# Nanobody substitutions at the interface with Tail protein X

The surface covered by the starting nanobody on Tail protein X, from *Chryseobacterium* sp. 7, comprised an exposed strand near the N terminus and an adjoining, largely hydrophobic patch at the end of a helix. CDR2 and the neighbouring framework of the 126-residue binder paired with the strand through backbone hydrogen bonds, while CDR3 lay against the patch.

Target sequence: MADTIQYITQDGERWDSISWKMYGTVREIPRLISANPQVPISERLKAGTVLVVPVLESYNLKTDKDQLPPWKQ

Starting nanobody: QVQLQESGGGLVQAGGSLRLSCAASERLSSLDAMGWFRQGPGKEREFAAAISLTEPLLYYADSVKGRFTISRDNDKNTVYLQMNSLKPDDTAVYYCAASRRGNRFRYSREEKYDYWGQGTQVTVSS

Co-folded model of the target and the binder:
């Protein structure tokens, strides 16, 4: 069962800002663009644009990297 | 503490539309999310749609995407579920739920919701 997360843009929002907001990184911009082929490729998006935001398992891996290093256990 | 009151359910023919409303007993700005779950005859309750009240995020189960639209009216402390192109499989009791916990990626999960309404029946005839 795959749930869909949609992001509703404000006028002038950028792909990099949305990637940073949703994932904490700009490296996921290609994934956002690929999930939204109906959206014209543009540096800035018009208000009210509906974007599909993929849920990424790598977000949980960042939490795992916050564990204490082994030598401090 | 937060009371939720659903309305708008009823009987409708396949292909028809209904709009459900969920009025909250406090301002929507005090909540993190509101959503709709549904339980059909002989089935477990399942997620339908949700809206974050703090971020511009909407959530839809794959089974309703493109047919259902969730929205909010801050002045009326109400969240709406517009249901279009209804099918007999959409027959269910629809429950409104609210969350006071931030969880951007998990609002499709029942356990993230602290407050629940009593439900409203939607019946779609073929």
């Amino acid at each position: 069962m795959a749930d869909t997360i949609q992001y509703i843009t404000q006028d002038g929002e950028r792909w990099d800002s949305i990637s940073w907001k949703m994932y904490g990184t700009v490296r996921e911009i290609p994934r956002l663009i690929s999930a939204n082929p109906q959206v014209p490729i543009s540096e800035r998006l018009k208000a009210g644009t509906v974007l599909v935001v993929p849920v990424l398992e790598s977000y949980n891996l960042k939490t795992d990297k916050d564990q204490l290093p082994p030598w401090k256990q | 503490q937060v009371q939720l009151q659903e309305s708008g359910g009823g009987l409708v023919q396949a292909g028809g539309s209904l709009r459900l409303s969920c009025a909250a007993s406090e301002r929507l700005s005090s909540l993190d999310a509101m959503g709709w779950f549904r339980q059909g005859p002989g089935k477990e309750r399942e997620f339908a749609a949700a809206i974050s009240l703090t971020e511009p995020l909407l959530y839809y189960a794959d089974s309703v995407k493109g047919r259902f639209t969730i929205s909010r009216d801050n002045d009326k402390n109400t969240v709406y579920l517009q249901m279009n192109s209804l099918k007999p499989d959409d027959t269910a009791v629809y429950y409104c739920a609210a969350s006071r916990r931030g969880n951007r990626f998990r609002y499709s999960r029942e356990e993230k919701y602290d407050y629940w309404g009593q439900g409203t029946q939607v019946t779609v005839s073929s």

All structures were computer models, and all effects on binding were predicted from them rather than measured. Each round modified the best design so far, termed the reference. Substitutions always refer to the binder, and numbering is sequential along each chain, without an antibody scheme.

## 1. L57F, L58Q and Y59W

When L57F, L58Q and Y59W were introduced, the reference remained by far the better predicted binder. The original CDR2 residues lined the target strand: binder L57 rested on target Y7 and M22, binder L58 on target I8, and binder Y59 on target I5. The variant could not be placed reliably. Larger rings may have crowded the strand, although the substitutions were not separable.

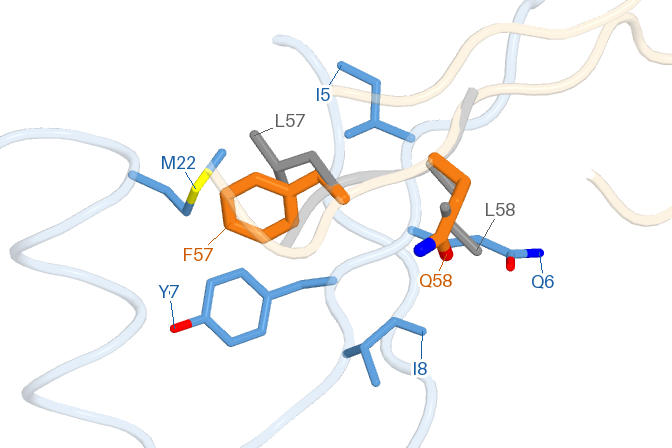
L57F and L58Q overlaid on the earlier pose, with old side chains gray, new ones orange, and target I5, Q6, Y7, I8 and M22 blue. The close-ups each come from a single predicted structure, whose polar contacts are dashed; the text counts only contacts that most of the models share.

## 2. F105L and R106S

After F105L and R106S, the modelled interface was less stable. Binder F105 had nestled among target I5, M22, Y23, V55 and Y59, whereas binder R106 only grazed target N60. No dependable pose emerged, but the old contacts suggested that the ring was the more costly loss from CDR3.

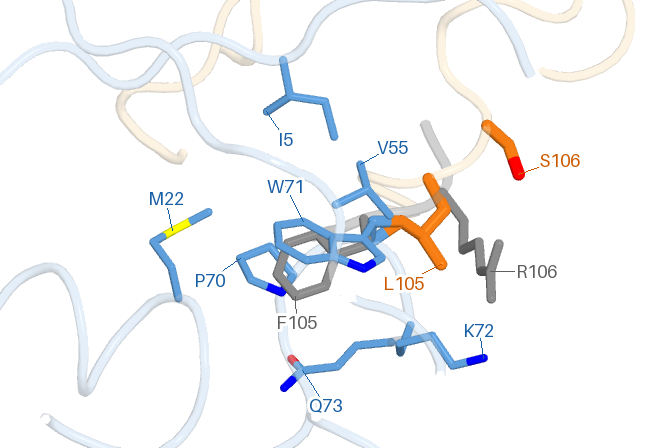
F105L and R106S with target I5, M22, V55 and P70 to Q73.

## 3. P56G, Y59R and S108D

Under P56G, Y59R and S108D, predicted affinity fell sharply. Binder P56 had lain against target Y7 and I8, binder Y59 had covered target I5, and binder S108 had hydrogen-bonded to target D3. The new geometry was uncertain. A looser CDR2, a charge beside isoleucine and repulsion between aspartates were all possible causes.

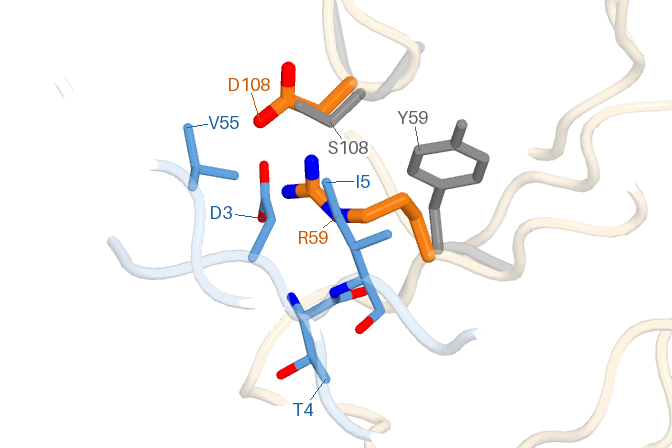
Y59R and S108D overlaid on the earlier pose, beside target D3, T4, I5 and V55.

## 4. L53F, P56G and G102D

The variant carrying L53F, P56G and G102D received a computed verdict of destabilizing for binding. Its orientation was unresolved. Binder L53 in CDR2 and G102 in CDR3 had made no persistent target contact, so suspicion fell on P56G, which removed a rigid ring from target Y7 and I8. Indirect effects of the other two remained possible.

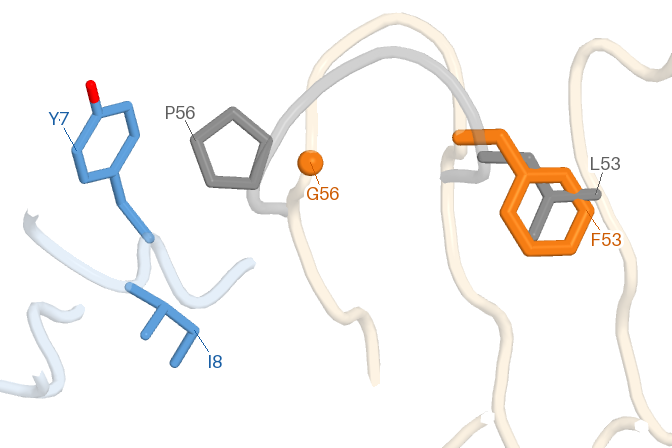
P56G and L53F superposed on the earlier pose, with target Y7 and I8.

## 5. L57Y, L58F and R104G

The L57Y, L58F and R104G variant was expected to bind far less tightly than the reference. Both leucines along the target strand became bulky aromatics, and CDR3 lost the arginine that had leaned on target M22 and hydrogen-bonded to the backbone of target K21. Without a trustworthy pose, crowding could not be distinguished from lost packing.

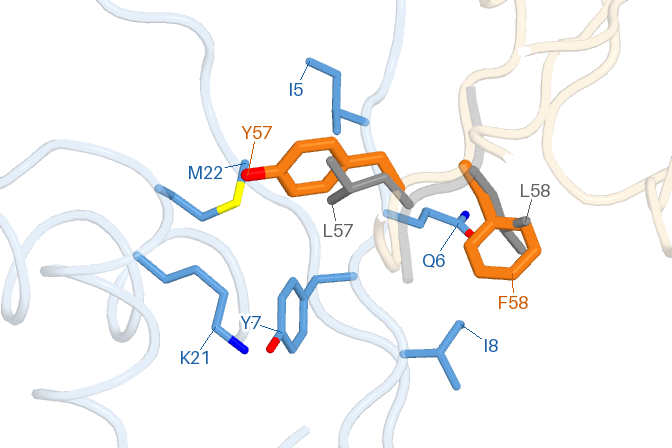
L57Y and L58F on the earlier pose, with target I5 to I8, K21 and M22.

## 6. Y59A, F105Y and R106S

Once edited by Y59A, F105Y and R106S, the nanobody was predicted to bind much less strongly. It settled into no clear position. Binder Y59 and F105 had both contacted target I5. Alanine removed one ring, and tyrosine added a hydroxyl to the other, which may have suited its mostly nonpolar surroundings poorly.

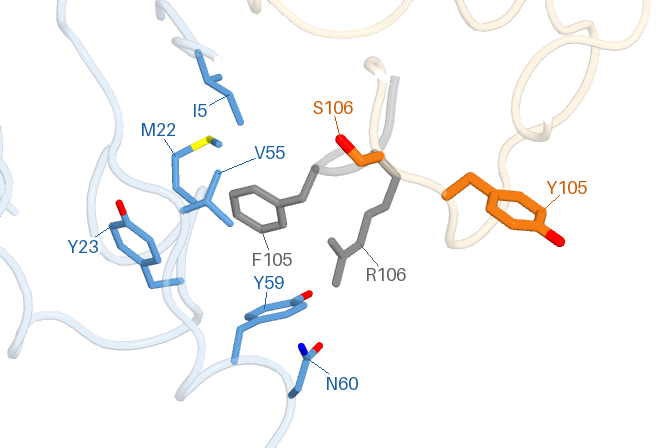
F105Y and R106S on the earlier pose, with target I5, M22, Y23, V55, Y59 and N60.

## 7. P56A and R106G

With P56A and R106G in place, the reference was still much the better binder in the predictions. The variant's contacts could not be established. Alanine could in principle keep the backbone hydrogen bond from binder P56 to target I8, but lacks the ring's packing surface and rigidity. Glycine may also have loosened CDR3 beside binder F105.

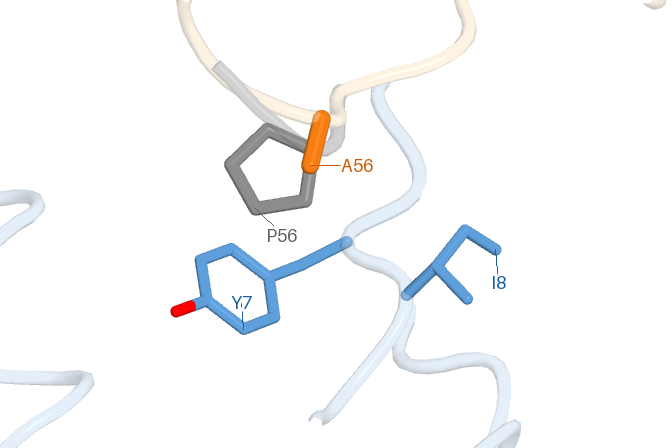
P56A overlaid on the earlier pose, next to target Y7 and I8.

## 8. L58E

The interface after L58E was predicted to be far less stable. Binder L58 had paired its backbone with target Q6 and laid its side chain on target I8. Although no reliable complex was obtained, this single substitution isolated the position. A carboxylate was probably a poor partner for isoleucine, since burying a charge costs hydration, and it may have unsettled the strand pairing.

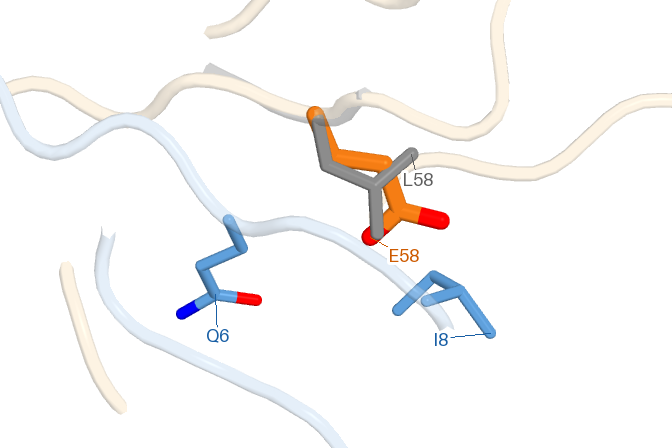
L58E superposed on the earlier pose, with target Q6 and I8.

## 9. L57F, L58I and S108F

Under L57F, L58I and S108F, computed affinity dropped steeply. The binding mode was left undefined. Both CDR2 positions stayed hydrophobic but changed shape against target Y7, I8 and M22, while a large ring replaced the hydroxyl bonded to target D3. Either kind of mismatch could have been responsible.

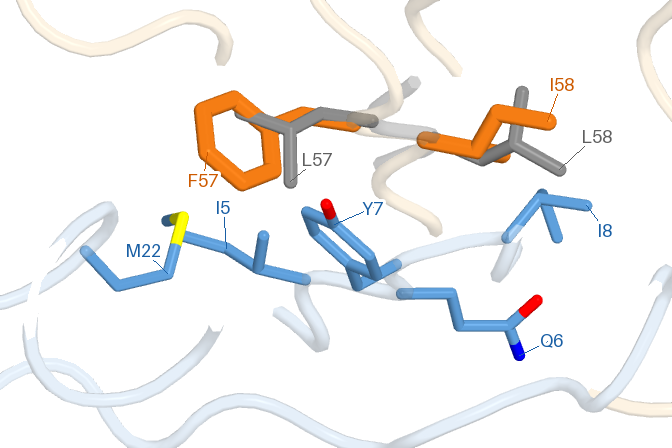
L57F and L58I on the earlier pose, with target I5 to I8 and M22.

## 10. L57M and Y59N

For the pair L57M and Y59N, the predicted verdict was strongly destabilizing. No convincing pose was found. Methionine is more flexible than the leucine that had met target Y7 and M22, and the small, polar asparagine seemed unlikely to cover target I5 as tyrosine had.

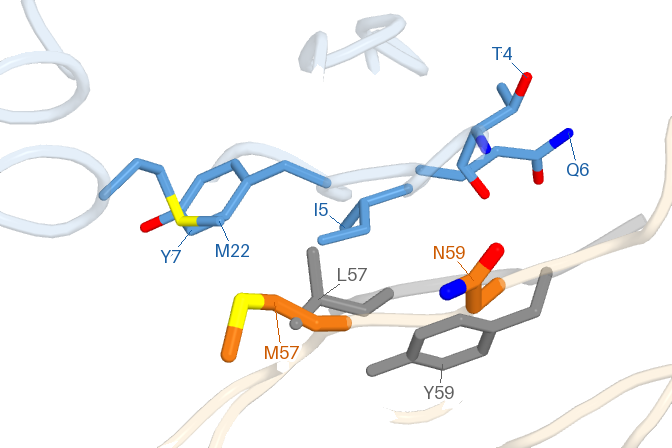
L57M and Y59N with target T4 to Y7 and M22.

## 11. D32E

The D32E variant was expected to bind less tightly than the reference. Binder D32, in CDR1, had no lasting contact with the target, and glutamate kept the charge while adding one methylene. The variant could not be positioned with confidence, and the contacts did not explain the loss.

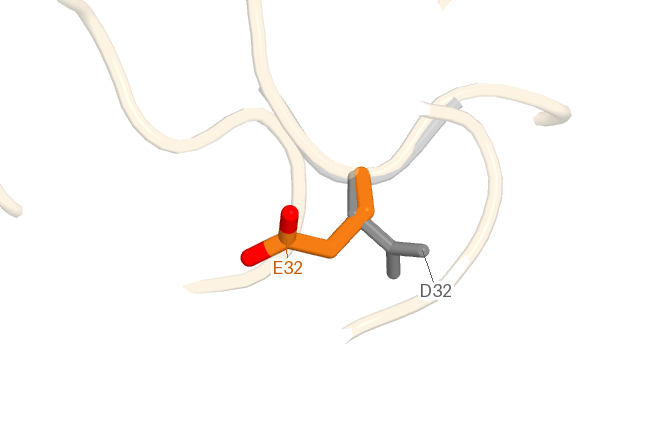
D32E on the earlier pose, with no target residue near enough to draw.

## 12. Y59W, R104F and F105M

With Y59W, R104F and F105M, the nanobody bound less strongly in the model. The replaced residues had together covered target I5, M22 and their neighbours, and the new arrangement was indeterminate. All three replacements were hydrophobic, suggesting that nonpolar character alone did not satisfy this patch.

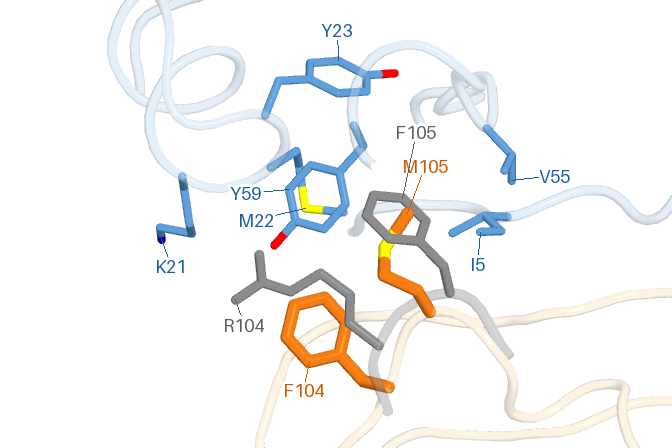
F105M and R104F on the earlier pose, with target I5, K21 to Y23, V55 and Y59.

## 13. G102S, N103F and R104L

When G102S, N103F and R104L were introduced, the reference was outperformed in predicted binding. In CDR3, L104 kept the packing on target M22 but gave up arginine's hydrogen bond to the target K21 backbone. Binder F103 brushed target D64, where asparagine had made no regular contact, and binder S102, like the glycine, had no steady partner.

Elsewhere, binder E55 gained a salt bridge to target K21, and binder Y107 met target D3 and I5. Binder F47 left target D3, and hydrogen bonds from binder K65 to target T4 and from binder S108 to target D3 disappeared. Leucine plausibly suited the methionine surface, but no single substitution could be credited. All three were carried forward.

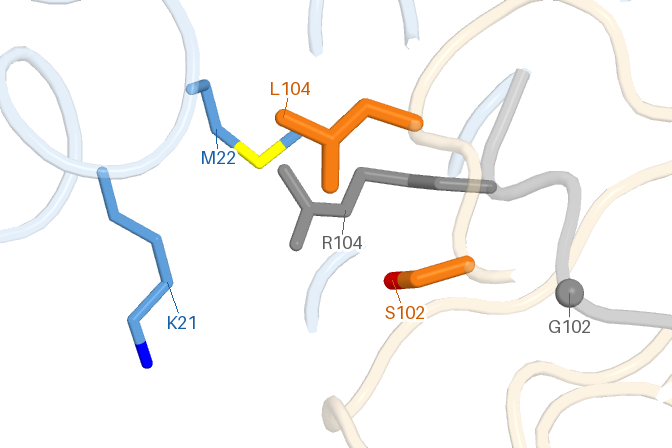
R104L and G102S with target K21 and M22.

## 14. L57P, Y59W and S108Y

Following L57P, Y59W and S108Y, the modelled interface was much less stable than that of the new reference. No credible placement resulted. Proline, replacing the leucine on target Y7 and M22, may have distorted the paired CDR2 backbone. The other substitutions added bulk near target I5 and D3.

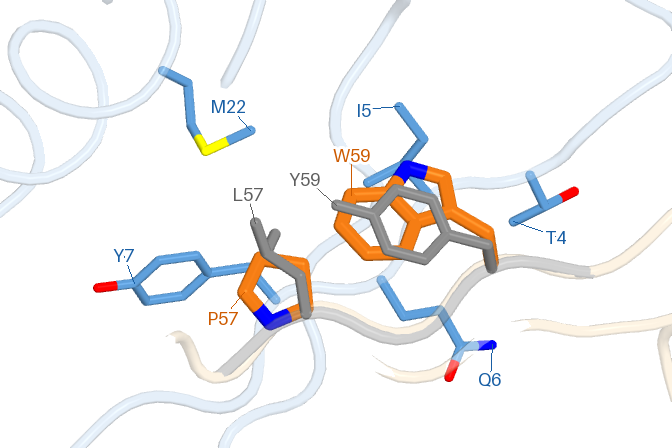
L57P and Y59W on the earlier pose, with target T4 to Y7 and M22.

## 15. P56A, R101N and L104G

Under P56A, R101N and L104G, predicted affinity declined greatly. The nanobody adopted a different pose. Whereas binder P56 had engaged target Y7 and I8, the alanine sat against target I5, Y23 and V55, with backbone hydrogen bonds to target M22 and L56. Binder position 104 left target M22 and merely skimmed target K65, and binder position 101 remained without a stable contact. Removing two packing side chains may have cost the original alignment its advantage.

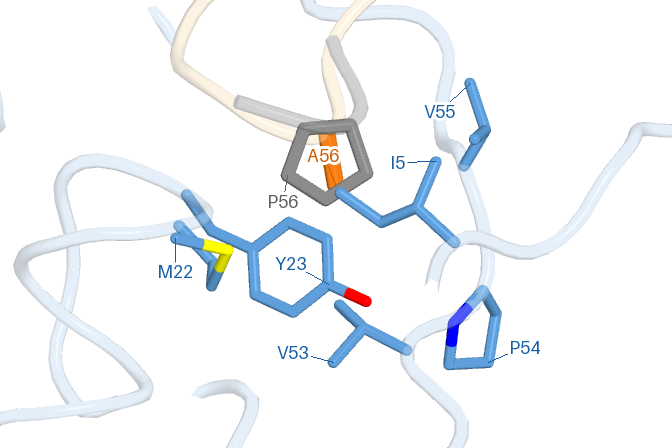
P56A with the old binder laid onto the new pose, among target I5, M22, Y23 and V53 to V55.

## 16. L57V, F105T and R106N

The computed verdict on L57V, F105T and R106N was severely destabilizing. In this reference, binder F105 contacted target I5, M22, Y23, V55 and N60, and binder R106 formed a salt bridge with target D64. The variant lacked a well-defined pose. It had lost both the ring and the charge, and had a shorter side chain for target Y7 and M22, so several contacts probably weakened together.

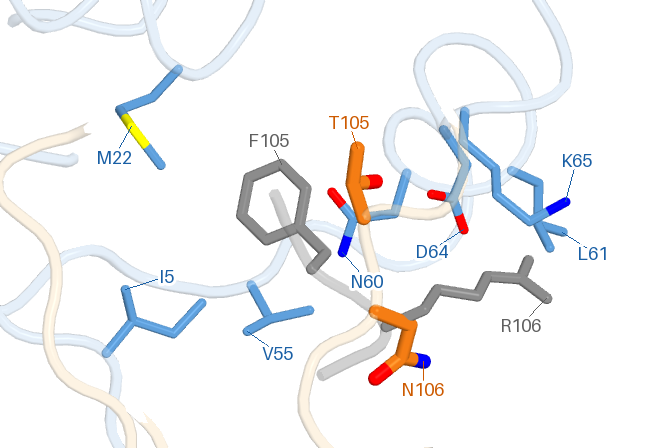
F105T and R106N on the earlier pose, with target residues including I5, M22, V55, N60 and D64.

## 17. S108T

The S108T variant was expected to bind more tightly than the reference. Serine at this CDR3 position had by now only glancing contact with target D3, whereas threonine packed against it. Binder F47 returned to target D3 and binder F103 reached target D66, while binder D62 left target A2 and binder Y107 left target D3 and I5. The added methyl group probably filled a small gap while preserving a hydroxyl compatible with aspartate. The substitution was retained.

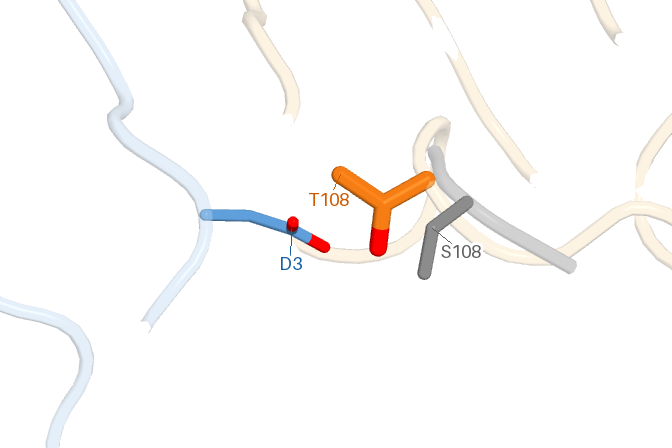
S108T beside target D3.

## 18. D32N and K112A

Edited by D32N and K112A, the nanobody was predicted to bind more strongly. Neither original residue had held a target contact. Binder N32 still made none, and binder A112 lightly touched target L68. The gains lay elsewhere in CDR3: binder R101 packed against target D66, and the backbone of binder S102 hydrogen-bonded to target K65 and D66. Removing the two charges may have let the loop settle closer, although their contributions were not separated. Both were carried forward.

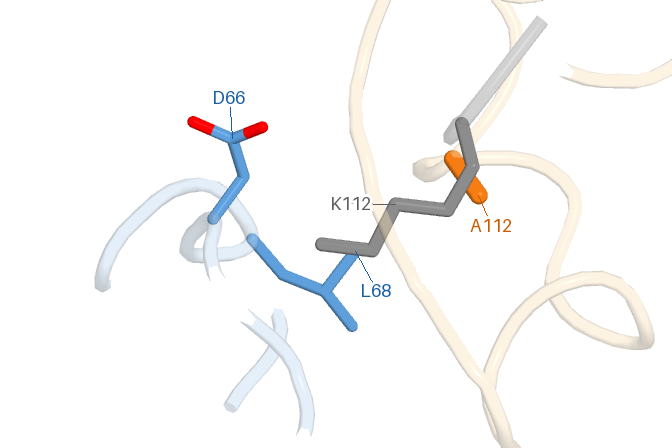
K112A with target D66 and L68.

## 19. F105L

When F105L was made alone, the reference remained the better predicted binder. Phenylalanine had contacted target I5, M22, Y23, V55 and N60, with a backbone hydrogen bond to target D64. Leucine retained only target M22. Binder F47 also lost target D3, and binder L104 lost target T63. The smaller side chain apparently could not span the patch, consistent with round 2.

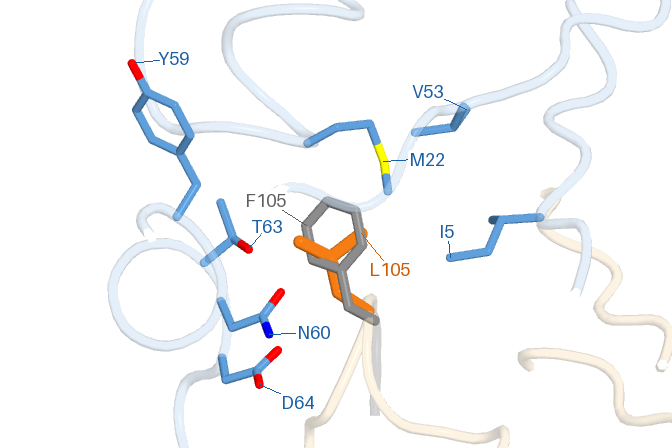
F105L with target I5, M22, V53, Y59, N60, T63 and D64.

## Final design and target preferences

The best design came from round 18 and carried D32N, G102S, N103F, R104L, S108T and K112A. It was predicted to bind far better than the starting nanobody, with a confidently modelled interface.

Final nanobody: QVQLQESGGGLVQAGGSLRLSCAASERLSSLNAMGWFRQGPGKEREFAAAISLTEPLLYYADSVKGRFTISRDNDKNTVYLQMNSLKPDDTAVYYCAASRRSFLFRYTREEAYDYWGQGTQVTVSS

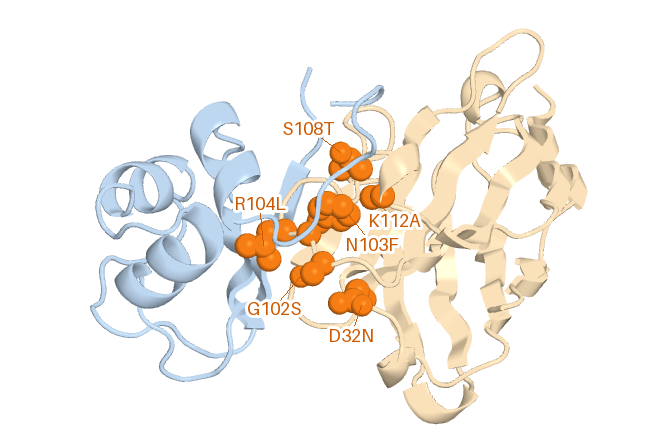
The final complex, with the target pale blue, the binder pale orange and side chains that differ from the start as orange spheres.

Along the target strand, the predictions favored keeping the backbone pairing of binder P56, L58 and Y60 with target I8, Q6 and T4, together with the original proline, two leucines and tyrosine at binder positions 56 to 59. Every variant that altered these four fared worse, although only L58E was tested alone. On the hydrophobic patch, the models preferred phenylalanine at binder position 105 and accommodated leucine at 104.

At the polar margins, the predictions favored a small threonine at binder position 108 against target D3. The best model also placed binder R101, S102 and F103 along the target loop from D64 to L68, and joined binder E55, R106 and E111 by salt bridges to target K21, D64 and K72, respectively. They argued against a negative charge at binder position 58, a smaller aliphatic residue at 105 and glutamate at 32 and, less certainly, against extra bulk or flexibility in the strand-pairing part of CDR2.